Biochemist: Which surface does the binder cover? The target is a YdaS family helix-turn-helix protein from Parasutterella, possibly just one domain: MNLKDYCSFLKEAGVADPRRYLATELGLSKATINSYICGRRLISPENCLTLVNLSRGHLSCEELRPDIPWKFAQLDRSNAETGRLKKEIKQYLSCPGAEALTA

The starting antibody Fv is: VH: EVKLEESGGGLVQPGGSMKLSCAASGFEFDYSLMDWVRQSPEKGLEWVAEIDNDDDGAATNYAESVKGRFTISRDDSRSVVYLQMNNLKPEDTGIYYCTGQEMEYWGQGTTLTVSS VL: DIVLTQSPASLAVSLGQRATISCRASESILEDWAYQLNWFQQKAGQPPKFLIYAASFLLSGVPARFSGSGSGTDFSLIIHPVEEDDTAVYFCQQSSEPPYTFGGGTKLEIK

The two are predicted to dock like this:
């Protein structure tokens, strides 16, 4: 499922303005979200991970950014940029408040 | 069909002011980042300004050569982008293009000549 | 400011052959794990037309005979096979950071 299809899914689920909803959730402008959907701007790796979590797995990093070798990048610990991103997300997901909300 | 129609260009003396307008249609203007780009024989293509869009306002950015003199703005209800140009200099002479959706869409341009 | 240097300034290519236009950035344009290098085509008397973004992604409606490549600071626009309609000036542009600078252009002529 690509991001455009996910917007259609959100609309069918009762979200009146999917692009505005995604903009709010990601802390981005409406124009930036539209650039992602139109394919004019590539989705940042950080926002790919956020979209996967926000969509509860309906989206995947491999579908959002197929040009990034996600499997290789996650396994290459010498890639400081990839390692830092994994660490930051791991810290976020380990927040006690976030786990309490899912119980 | 996407259309961007610039207007407001012309001849102006150095130190003068001019306001360009760009009427947009055929795409979702409210969701589009809009830019002004100019072209001259001496400098080629030169990005001038951009305006984002969000419900809380519209972030702007400017080339250093125009900062403090030019103001980009937008009216979403009319689907128009403006470029207010003050304290004009001969080096501002050129064709001014309105662009939409991260420069995917281009108007035909309007010519500004700054000359005594 | 990031300076983009195009080469050659002009080239003439026979119908059906390959045209290669180079663009070099003065510093890194890598952002979000992609090179923020775009290509535009401008025919006489017309505004620029967007062809390629992020070094290698074609815009919708751009013929498959256009392709982009490159890494680091060295990028190429490739047109193969070249057609009569490809007579134009081609510009690279970086969108990594403001000011979004353009190259000086490369004039392509068909022999």
């Amino acid at each position: 499922m690509n991001l455009k299809d996910y917007c259609s899914f959100l609309k069918e689920a009762g979200v009146a303005d999917p692009r505005r909803y995604l903009a709010t959730e990601l802390g981005l402008s409406k124009a930036t979200i539209n650039s992602y959907i139109c394919g004019r701007r590539l989705i940042s790796p950080e926002n790919c991970l956020t979209l996967v979590n926000l969509s509860r797995g309906h989206l995947s990093c491999e579908e959002l950014r197929p040009d990034i070798p996600w499997k290789f990048a996650q396994l290459d610990r010498s890639n400081a940029e990839t390692g830092r991103l994994k660490k930051e997300i791991k810290q976020y997901l380990s927040c006690p408040g976030a786990e309490a909300l899912t119980a | 069909e996407v259309k961007l129609e610039e207007s407001g260009g012309g001849l102006v003396q150095p130190g003068g002011s001019m306001k360009l307008s760009c009427a947009a249609s055929g795409f979702e203007f409210d969701y589009s980042l809009m830019d002004w780009v100019r072209q001259s024989p001496e400098k080629g293509l030169e990005w001038v300004a951009e305006i984002d869009n969000d419900d809380d306002g519209a972030a702007t950015n400017y080339a250093e050569s125009v900062k403090g003199r030019f103001t980009i703005s937008r009216d979403d209800s009319r689907s128009v982008v403006y470029l207010q140009m003050n304290n004009l200099k001969p080096e501002d002479t050129g064709i001014y293009y309105c662009t939409g959706q991260e420069m995917e869409y281009w108007g035909q341009g309007t010519t500004l000549t700054v000359s005594s | 400011d990031i300076v983009l240097t195009q080469s050659p300034a002009s080239l003439a290519v026979s119908l059906g052959q390959r045209a290669t236009i180079s663009c070099r950035a003065s510093e890194s344009i890598l952002e979000d794990w992609a090179y923020q290098l775009n290509w535009f085509q401008q025919k006489a008397g017309q505004p620029p037309k967007f062809l390629i973004y992020a070094a290698s992604f074609l815009l919708s409606g751009v013929p498959a005979r256009f392709s982009g490549s490159g890494s680091g600071t060295d990028f190429s626009l490739i047109i193969h096979p070249v057609e009569e309609d490809d007579t134009a000036v081609y510009f690279c542009q970086q969108s990594s950071e403001p000011p979004y600078t353009f190259g000086g252009g490369t004039k392509l002529e068909i022999k």

Structural biologist: A largely basic surface, running from Arg19 past Lys30 to Arg40 and Arg41, with nonpolar Leu42, Pro45 and Ile68 alongside. Target residues go unprefixed, while H: and L: mark the heavy and light chains, each numbered sequentially. Every structure and binding outcome here is a prediction, with no measured affinity behind it.

Biochemist: Take H:aspartate 52 to glutamate with L:alanine 54 to valine. The aspartate hydrogen-bonds to Ser29, and the alanine rests against Leu42.

Structural biologist: The design is inferior to the start by the score. Both replacements keep those contacts, but H:Tyr31 loses its backbone bond to Asn34 and H:Asp54 leaves Ser29. The added bulk may displace neighbours.

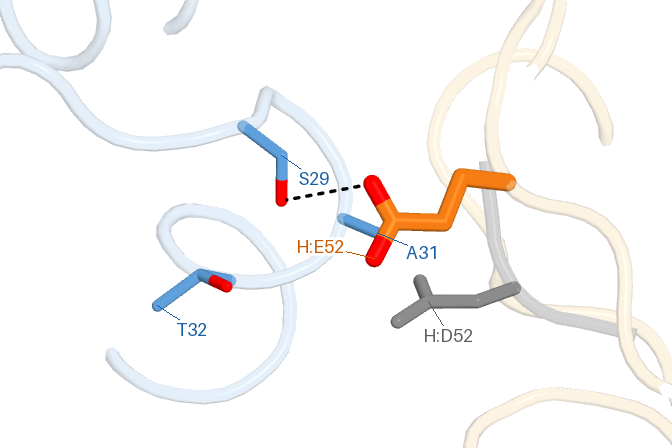
H:aspartate 52 to glutamate near Ser29, Ala31 and Thr32, with the old side chain gray, the new one orange and target residues blue. These views use one predicted model apiece and draw its polar contacts as dashes; the text follows the consensus of the predictions, so the two can differ.

Biochemist: What about H:tyrosine 31 to alanine and H:serine 32 to leucine? In the first heavy loop, the tyrosine bonds to Asp17 and Asn34 and lies against Arg19 and Lys30; the serine grazes Ala31 and Asn34.

Structural biologist: A large predicted loss, with no reliable docked structure. Removing such a well-connected ring probably matters, though leucine could also crowd the site.

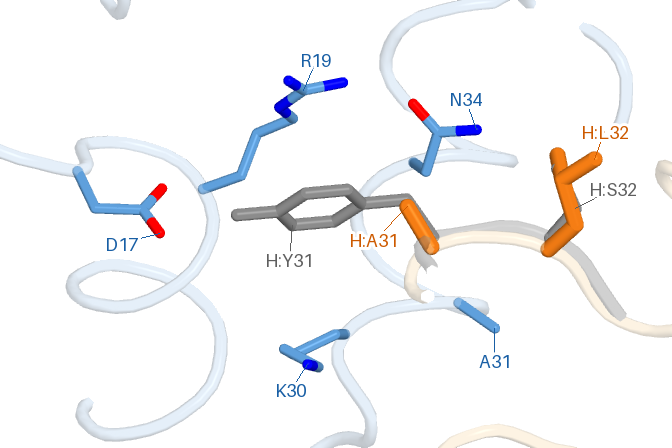
H:tyrosine 31 to alanine and H:serine 32 to leucine, overlaid near Asp17, Arg19 and Asn34.

Biochemist: Suppose H:tyrosine 31 goes to glutamate, H:serine 32 to arginine, and L:tyrosine 53 to phenylalanine. That framework tyrosine bonds to Gly39's backbone and contacts Arg40 and Leu42.

Structural biologist: This is expected to reduce affinity sharply, and the binder's placement is uncertain. An acid may not substitute for the H:Tyr31 ring, although the other mutations confound that reading.

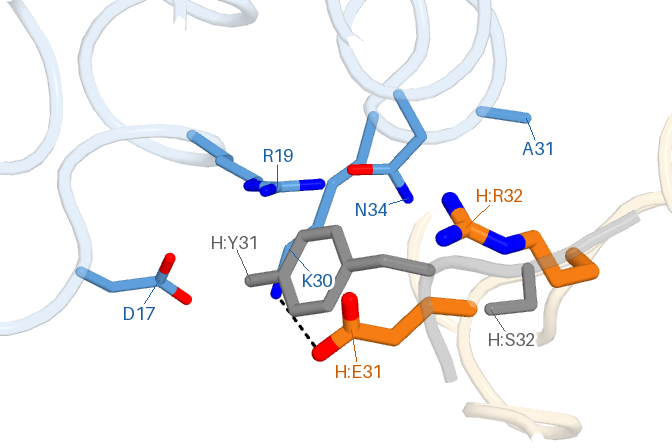
H:tyrosine 31 to glutamate and H:serine 32 to arginine near Arg19, Lys30 and Asn34.

Biochemist: And H:glutamate 28 to glutamine, L:aspartate 32 to serine and L:tyrosine 53 to serine? The glutamate pairs with Arg19; the aspartate touches Ser44 and Pro45, with a backbone bond to Arg65.

Structural biologist: Far inferior by the score, without a dependable pose. Shedding acids and a ring together plausibly weakens several footholds.

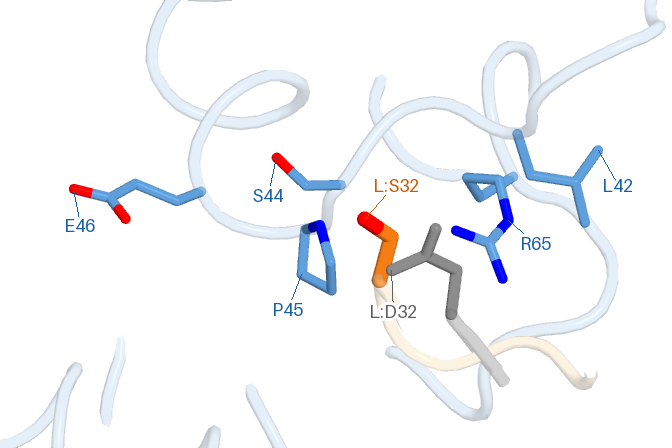
L:aspartate 32 to serine near Ser44, Pro45 and Arg65.

Biochemist: How about H:glutamate 28 to aspartate, at the Arg19 salt bridge, with L:tyrosine 53 to histidine, beside Arg40?

Structural biologist: The pair is predicted to improve binding and becomes the running best. H:Asp28 keeps the bridge, while L:His53 hydrogen-bonds to Arg40 and still meets Leu42. A compact acid and a smaller polar ring may fit better, but their contributions are inseparable.

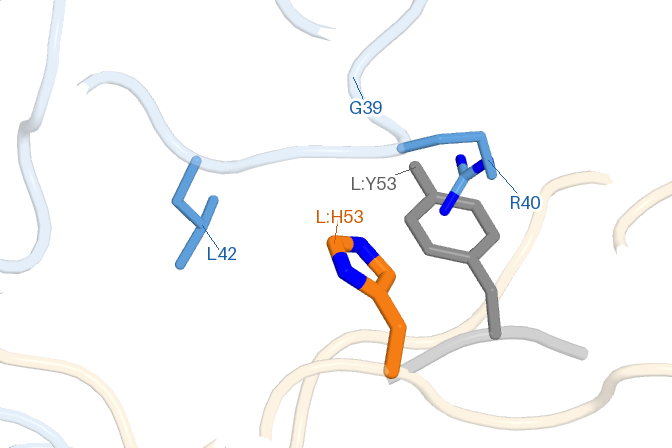
L:tyrosine 53 to histidine beside Gly39, Arg40 and Leu42.

Biochemist: From there, consider H:aspartate 54 to glutamate and L:leucine 30 to tyrosine. The aspartate touches Ser29; the leucine has no stable partner.

Structural biologist: Essentially level by the score, so neither is kept. H:Glu54 loses contact, but H:Asp56 takes up Ser29 and pairs with Arg20, and L:Tyr30 reaches Leu101. These may offset H:Asn53 losing its backbone bonds.

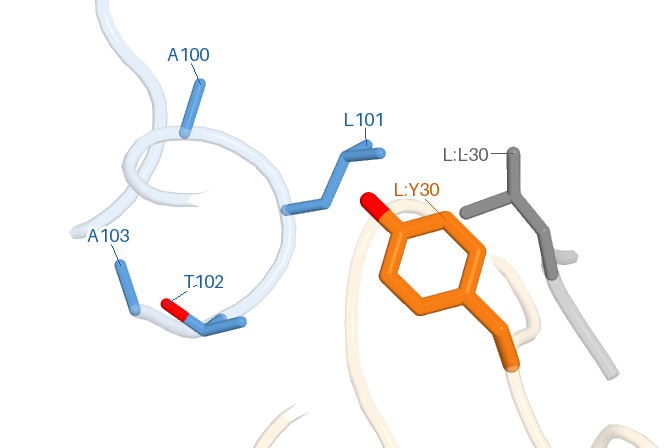
L:leucine 30 to tyrosine near Ala100, Leu101 and Thr102.

Biochemist: What of H:leucine 33 to phenylalanine and L:aspartate 32 to isoleucine? The leucine meets Ala31; the aspartate sits by Ser44 and like-charged Glu46, keeping its Arg65 bond.

Structural biologist: They are predicted to impair binding severely. H:Phe33 adds Thr32 and Arg41, but L:Ile32 touches only Pro45. Losing the Arg65 bond may outweigh the extra packing.

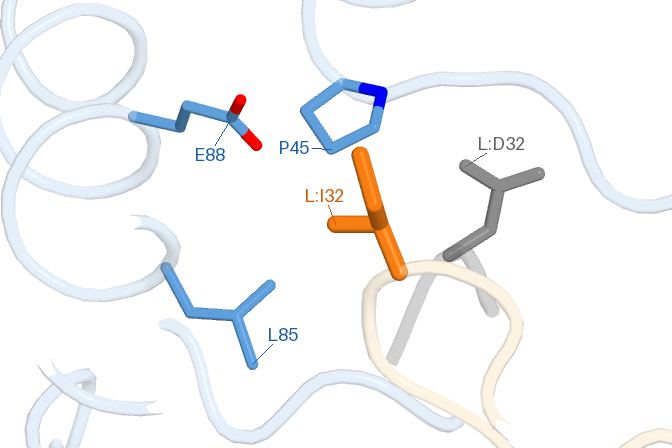
L:aspartate 32 to isoleucine near Pro45, Leu85 and Glu88, with the old binder overlaid.

Biochemist: Now H:asparagine 53 to serine, H:aspartate 54 to glutamate and L:histidine 53 back to tyrosine. The asparagine makes backbone-to-backbone bonds with Lys30 and Ala31; the others contact Ser29 and Arg40, respectively.

Structural biologist: A large predicted loss against the running best. H:Ser53 only brushes Lys30, H:Glu54 disengages, and L:Tyr53 trades Arg40 for Gly39. Both patches may loosen, with no single mutation clearly responsible.

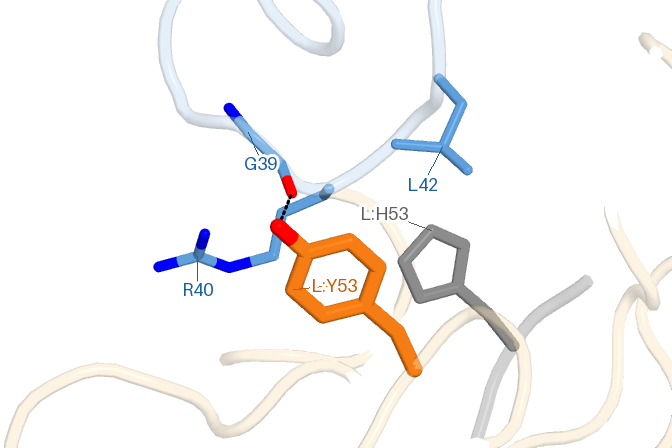
L:histidine 53 to tyrosine beside Gly39, Arg40 and Leu42.

Biochemist: What happens with H:aspartate 28 to glutamine, H:glutamine 101 to tyrosine and H:glutamate 104 to tryptophan? The acids pair with Arg19 and Arg40, and H:Gln101, in the third heavy loop, touches Cys38.

Structural biologist: Expected affinity falls steeply. Both salt bridges disappear; H:Trp104 lies against Cys38 and Arg40, while H:Tyr101 hardly engages. Aromatic bulk seems a poor substitute for charge here.

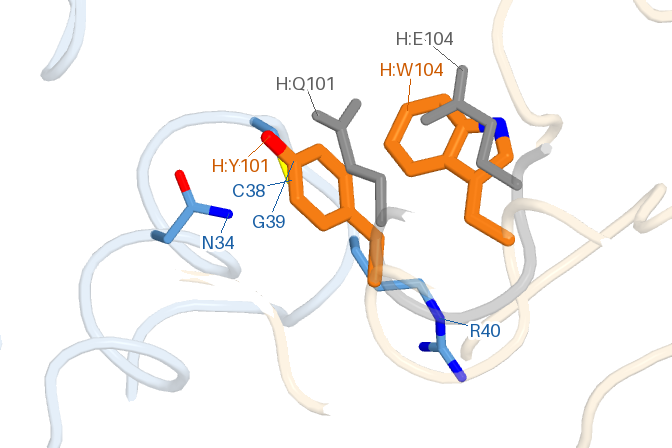
H:glutamine 101 to tyrosine and H:glutamate 104 to tryptophan near Cys38 and Arg40.

Biochemist: And H:asparagine 53 to leucine, at Lys30 and Ala31, with H:glutamine 101 to aspartate, at Cys38?

Structural biologist: Inferior by the score. H:Asp101 gains a salt bridge to Arg40 but leaves Cys38, and H:Leu53 loses the backbone bonds. The added charge apparently cannot compensate.

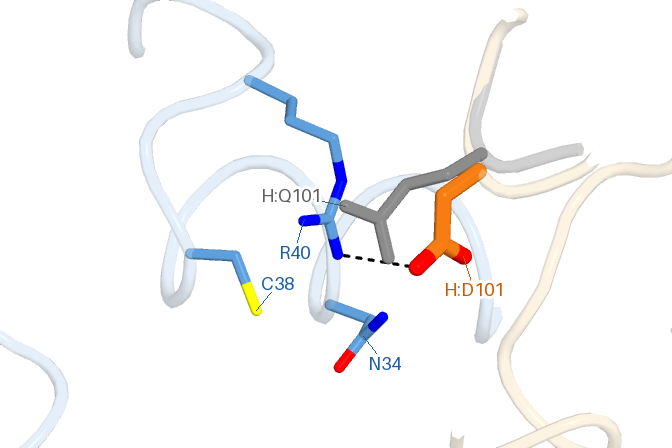
H:glutamine 101 to aspartate near Asn34, Cys38 and Arg40.

Biochemist: Take H:aspartate 28 to glutamine and H:asparagine 53 to glutamine, where the originals hold Arg19 and the Lys30–Ala31 backbone.

Structural biologist: That is predicted to impair binding. H:Gln28 has no lasting contact, H:Gln53 merely skims Lys30, and H:Glu104 loses Arg40. The forfeited salt bridges and backbone bonds probably explain it.

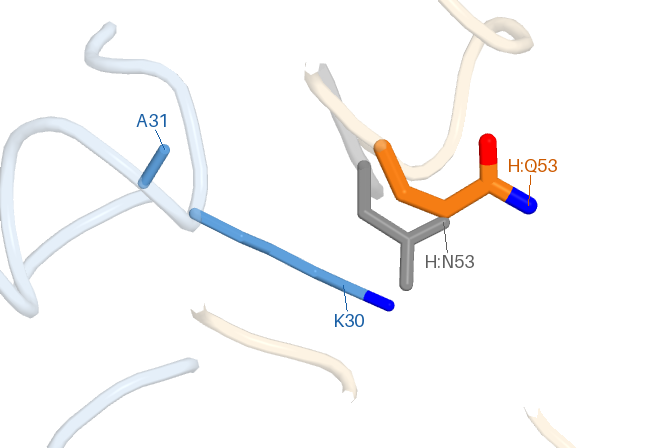
H:asparagine 53 to glutamine beside Lys30 and Ala31.

Biochemist: How about H:leucine 33 to tyrosine with H:glutamate 102 to aspartate? The leucine touches Ala31; the glutamate bonds to Ser35, contacts Arg40 and pairs with Arg41.

Structural biologist: A predicted gain, and both enter the running best. H:Tyr33 packs against Ala31, Thr32 and Arg41 and hydrogen-bonds to Thr32 and Arg41. H:Asp102 retains its partners and also packs against Arg41. A hydroxyl-bearing ring seems suited to this polar patch, though neither mutation appears alone.

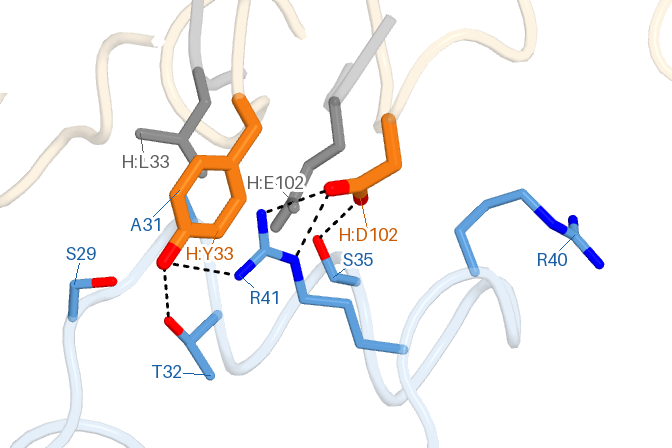
H:leucine 33 to tyrosine and H:glutamate 102 to aspartate near Thr32, Ser35 and Arg41.

Biochemist: Then H:tyrosine 33 to serine, H:aspartate 52 to tyrosine and H:asparagine 53 to phenylalanine? The originals engage the stretch from Ser29 to Thr32, plus Arg41.

Structural biologist: Far inferior by the score, and no trustworthy complex emerges. Serine probably cannot span the tyrosine's reach, while the new rings may crowd the target's backbone.

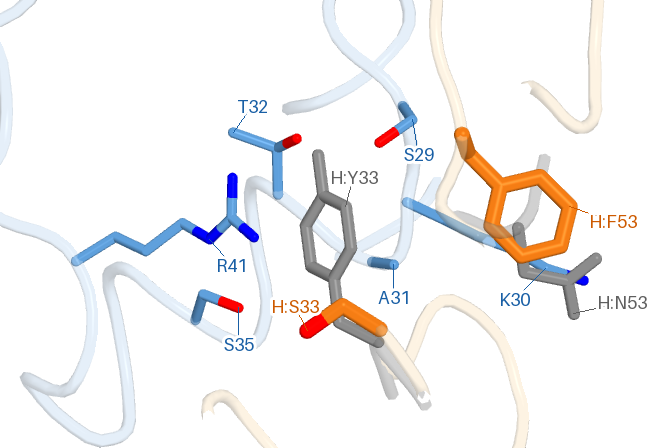
H:tyrosine 33 to serine and H:asparagine 53 to phenylalanine, overlaid near Lys30, Thr32 and Arg41.

Biochemist: Consider H:aspartate 30 to methionine and H:glutamate 104 to proline. The aspartate grazes Lys30; the glutamate pairs with Arg40.

Structural biologist: These are expected to reduce affinity greatly. H:Met30 stays marginal, H:Pro104 touches Arg40 without a salt bridge, and H:Tyr33 loses its Arg41 bond. Lost charge and an altered loop shape are plausible causes.

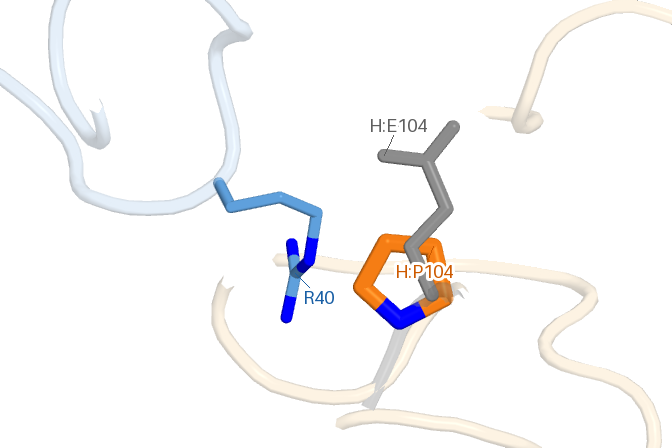
H:glutamate 104 to proline beside Arg40.

Biochemist: What about H:aspartate 30 to lysine, H:aspartate 102 to methionine and H:glutamate 104 to arginine? Those acids face Lys30, Arg41 and Arg40, respectively.

Structural biologist: The predicted loss is large, with no convincing binding arrangement. Putting positive charges where acids meet a basic surface probably causes repulsion.

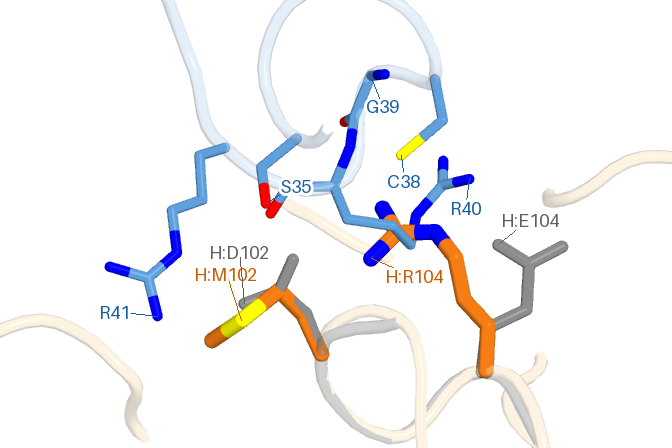
H:aspartate 102 to methionine and H:glutamate 104 to arginine, overlaid near Ser35, Arg40 and Arg41.

Biochemist: And H:tyrosine 33 to proline, H:asparagine 53 to aspartate and H:glutamine 101 to asparagine? Their present partners include Arg41, Ala31 and Cys38, in that order.

Structural biologist: They are predicted to impair binding heavily. H:Asp53 bonds to Ala31's backbone and H:Asn101 to Asn34, but H:Pro33 keeps only Ala31. Giving up the tyrosine's network is a likely cost.

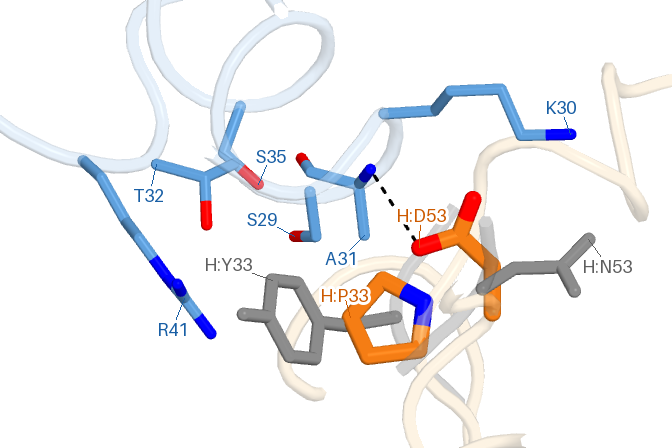
H:tyrosine 33 to proline and H:asparagine 53 to aspartate near Ala31, Thr32 and Arg41.

Biochemist: Take H:asparagine 53 to serine, L:glutamate 31 to lysine and L:glutamate 97 to glutamine. The asparagine contacts Lys30 and Ala31; neither glutamate consistently touches the target.

Structural biologist: This is expected to enhance affinity, and all three are kept. H:Ser53 bonds to the backbone of Lys30 and Ala31, and H:Asp55 to that of Lys30. Serine may nestle closer, but it hardly engages in the earlier design containing it, so context seems important. The light-chain replacements make no steady contacts, leaving their role unexplained.

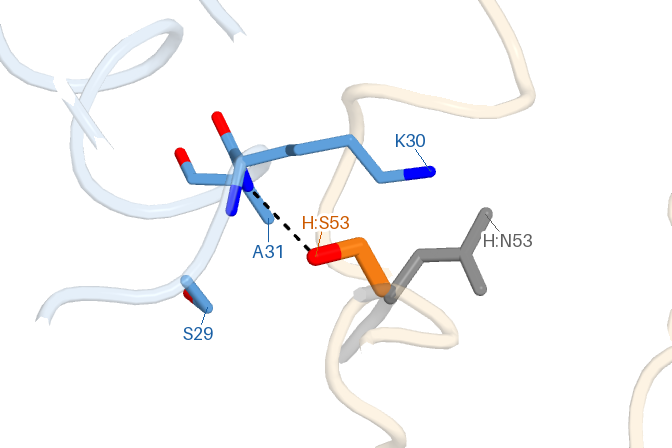
H:asparagine 53 to serine near Ser29, Lys30 and Ala31.

Biochemist: Which design is best overall?

Structural biologist: That last one, far superior to the start by the score and with a confidently modelled interface. It carries H:Asp28, H:Tyr33, H:Ser53, H:Asp102, L:Lys31, L:His53 and L:Gln97: VH: EVKLEESGGGLVQPGGSMKLSCAASGFDFDYSYMDWVRQSPEKGLEWVAEIDSDDDGAATNYAESVKGRFTISRDDSRSVVYLQMNNLKPEDTGIYYCTGQDMEYWGQGTTLTVSS VL: DIVLTQSPASLAVSLGQRATISCRASESILKDWAYQLNWFQQKAGQPPKFLIHAASFLLSGVPARFSGSGSGTDFSLIIHPVEEDDTAVYFCQQSSQPPYTFGGGTKLEIK

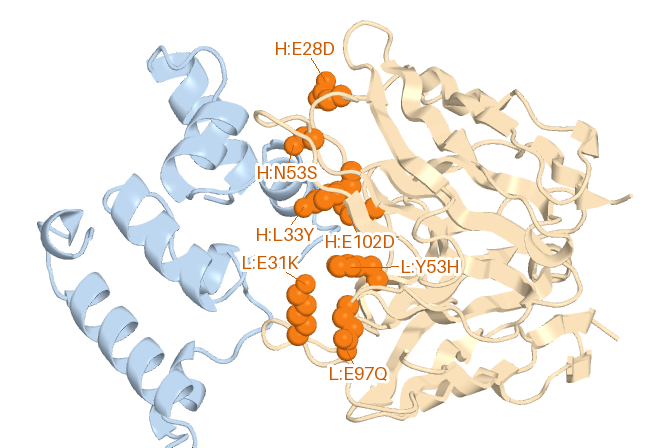
The final complex, with the target pale blue, the binder pale orange and side chains differing from the start as orange spheres.

Biochemist: So what does this target want from a binder?

Structural biologist: The predictions favor acids facing its arginines: H:Asp28 at Arg19, H:Glu104 at Arg40, and H:Asp102 with H:Glu50 at Arg41. They favor tyrosines that both pack and hydrogen-bond, H:Tyr31 near Asp17 and Asn34 and H:Tyr33 near Thr32 and Arg41. Small polar residues, H:Asp52 and H:Ser53, suit the stretch from Ser29 to Ala31. On the light chain, L:His53 lies against Arg40 and Leu42, L:Asp32 holds Arg65, and L:Trp33 covers Pro45 and Ile68.

Since the mutations come in groups, individual preferences remain inferences. Still, the predictions argue against neutralizing or reversing the salt-bridging acids, removing either heavy-chain tyrosine ring, or putting bulky side chains at H:52 and H:53.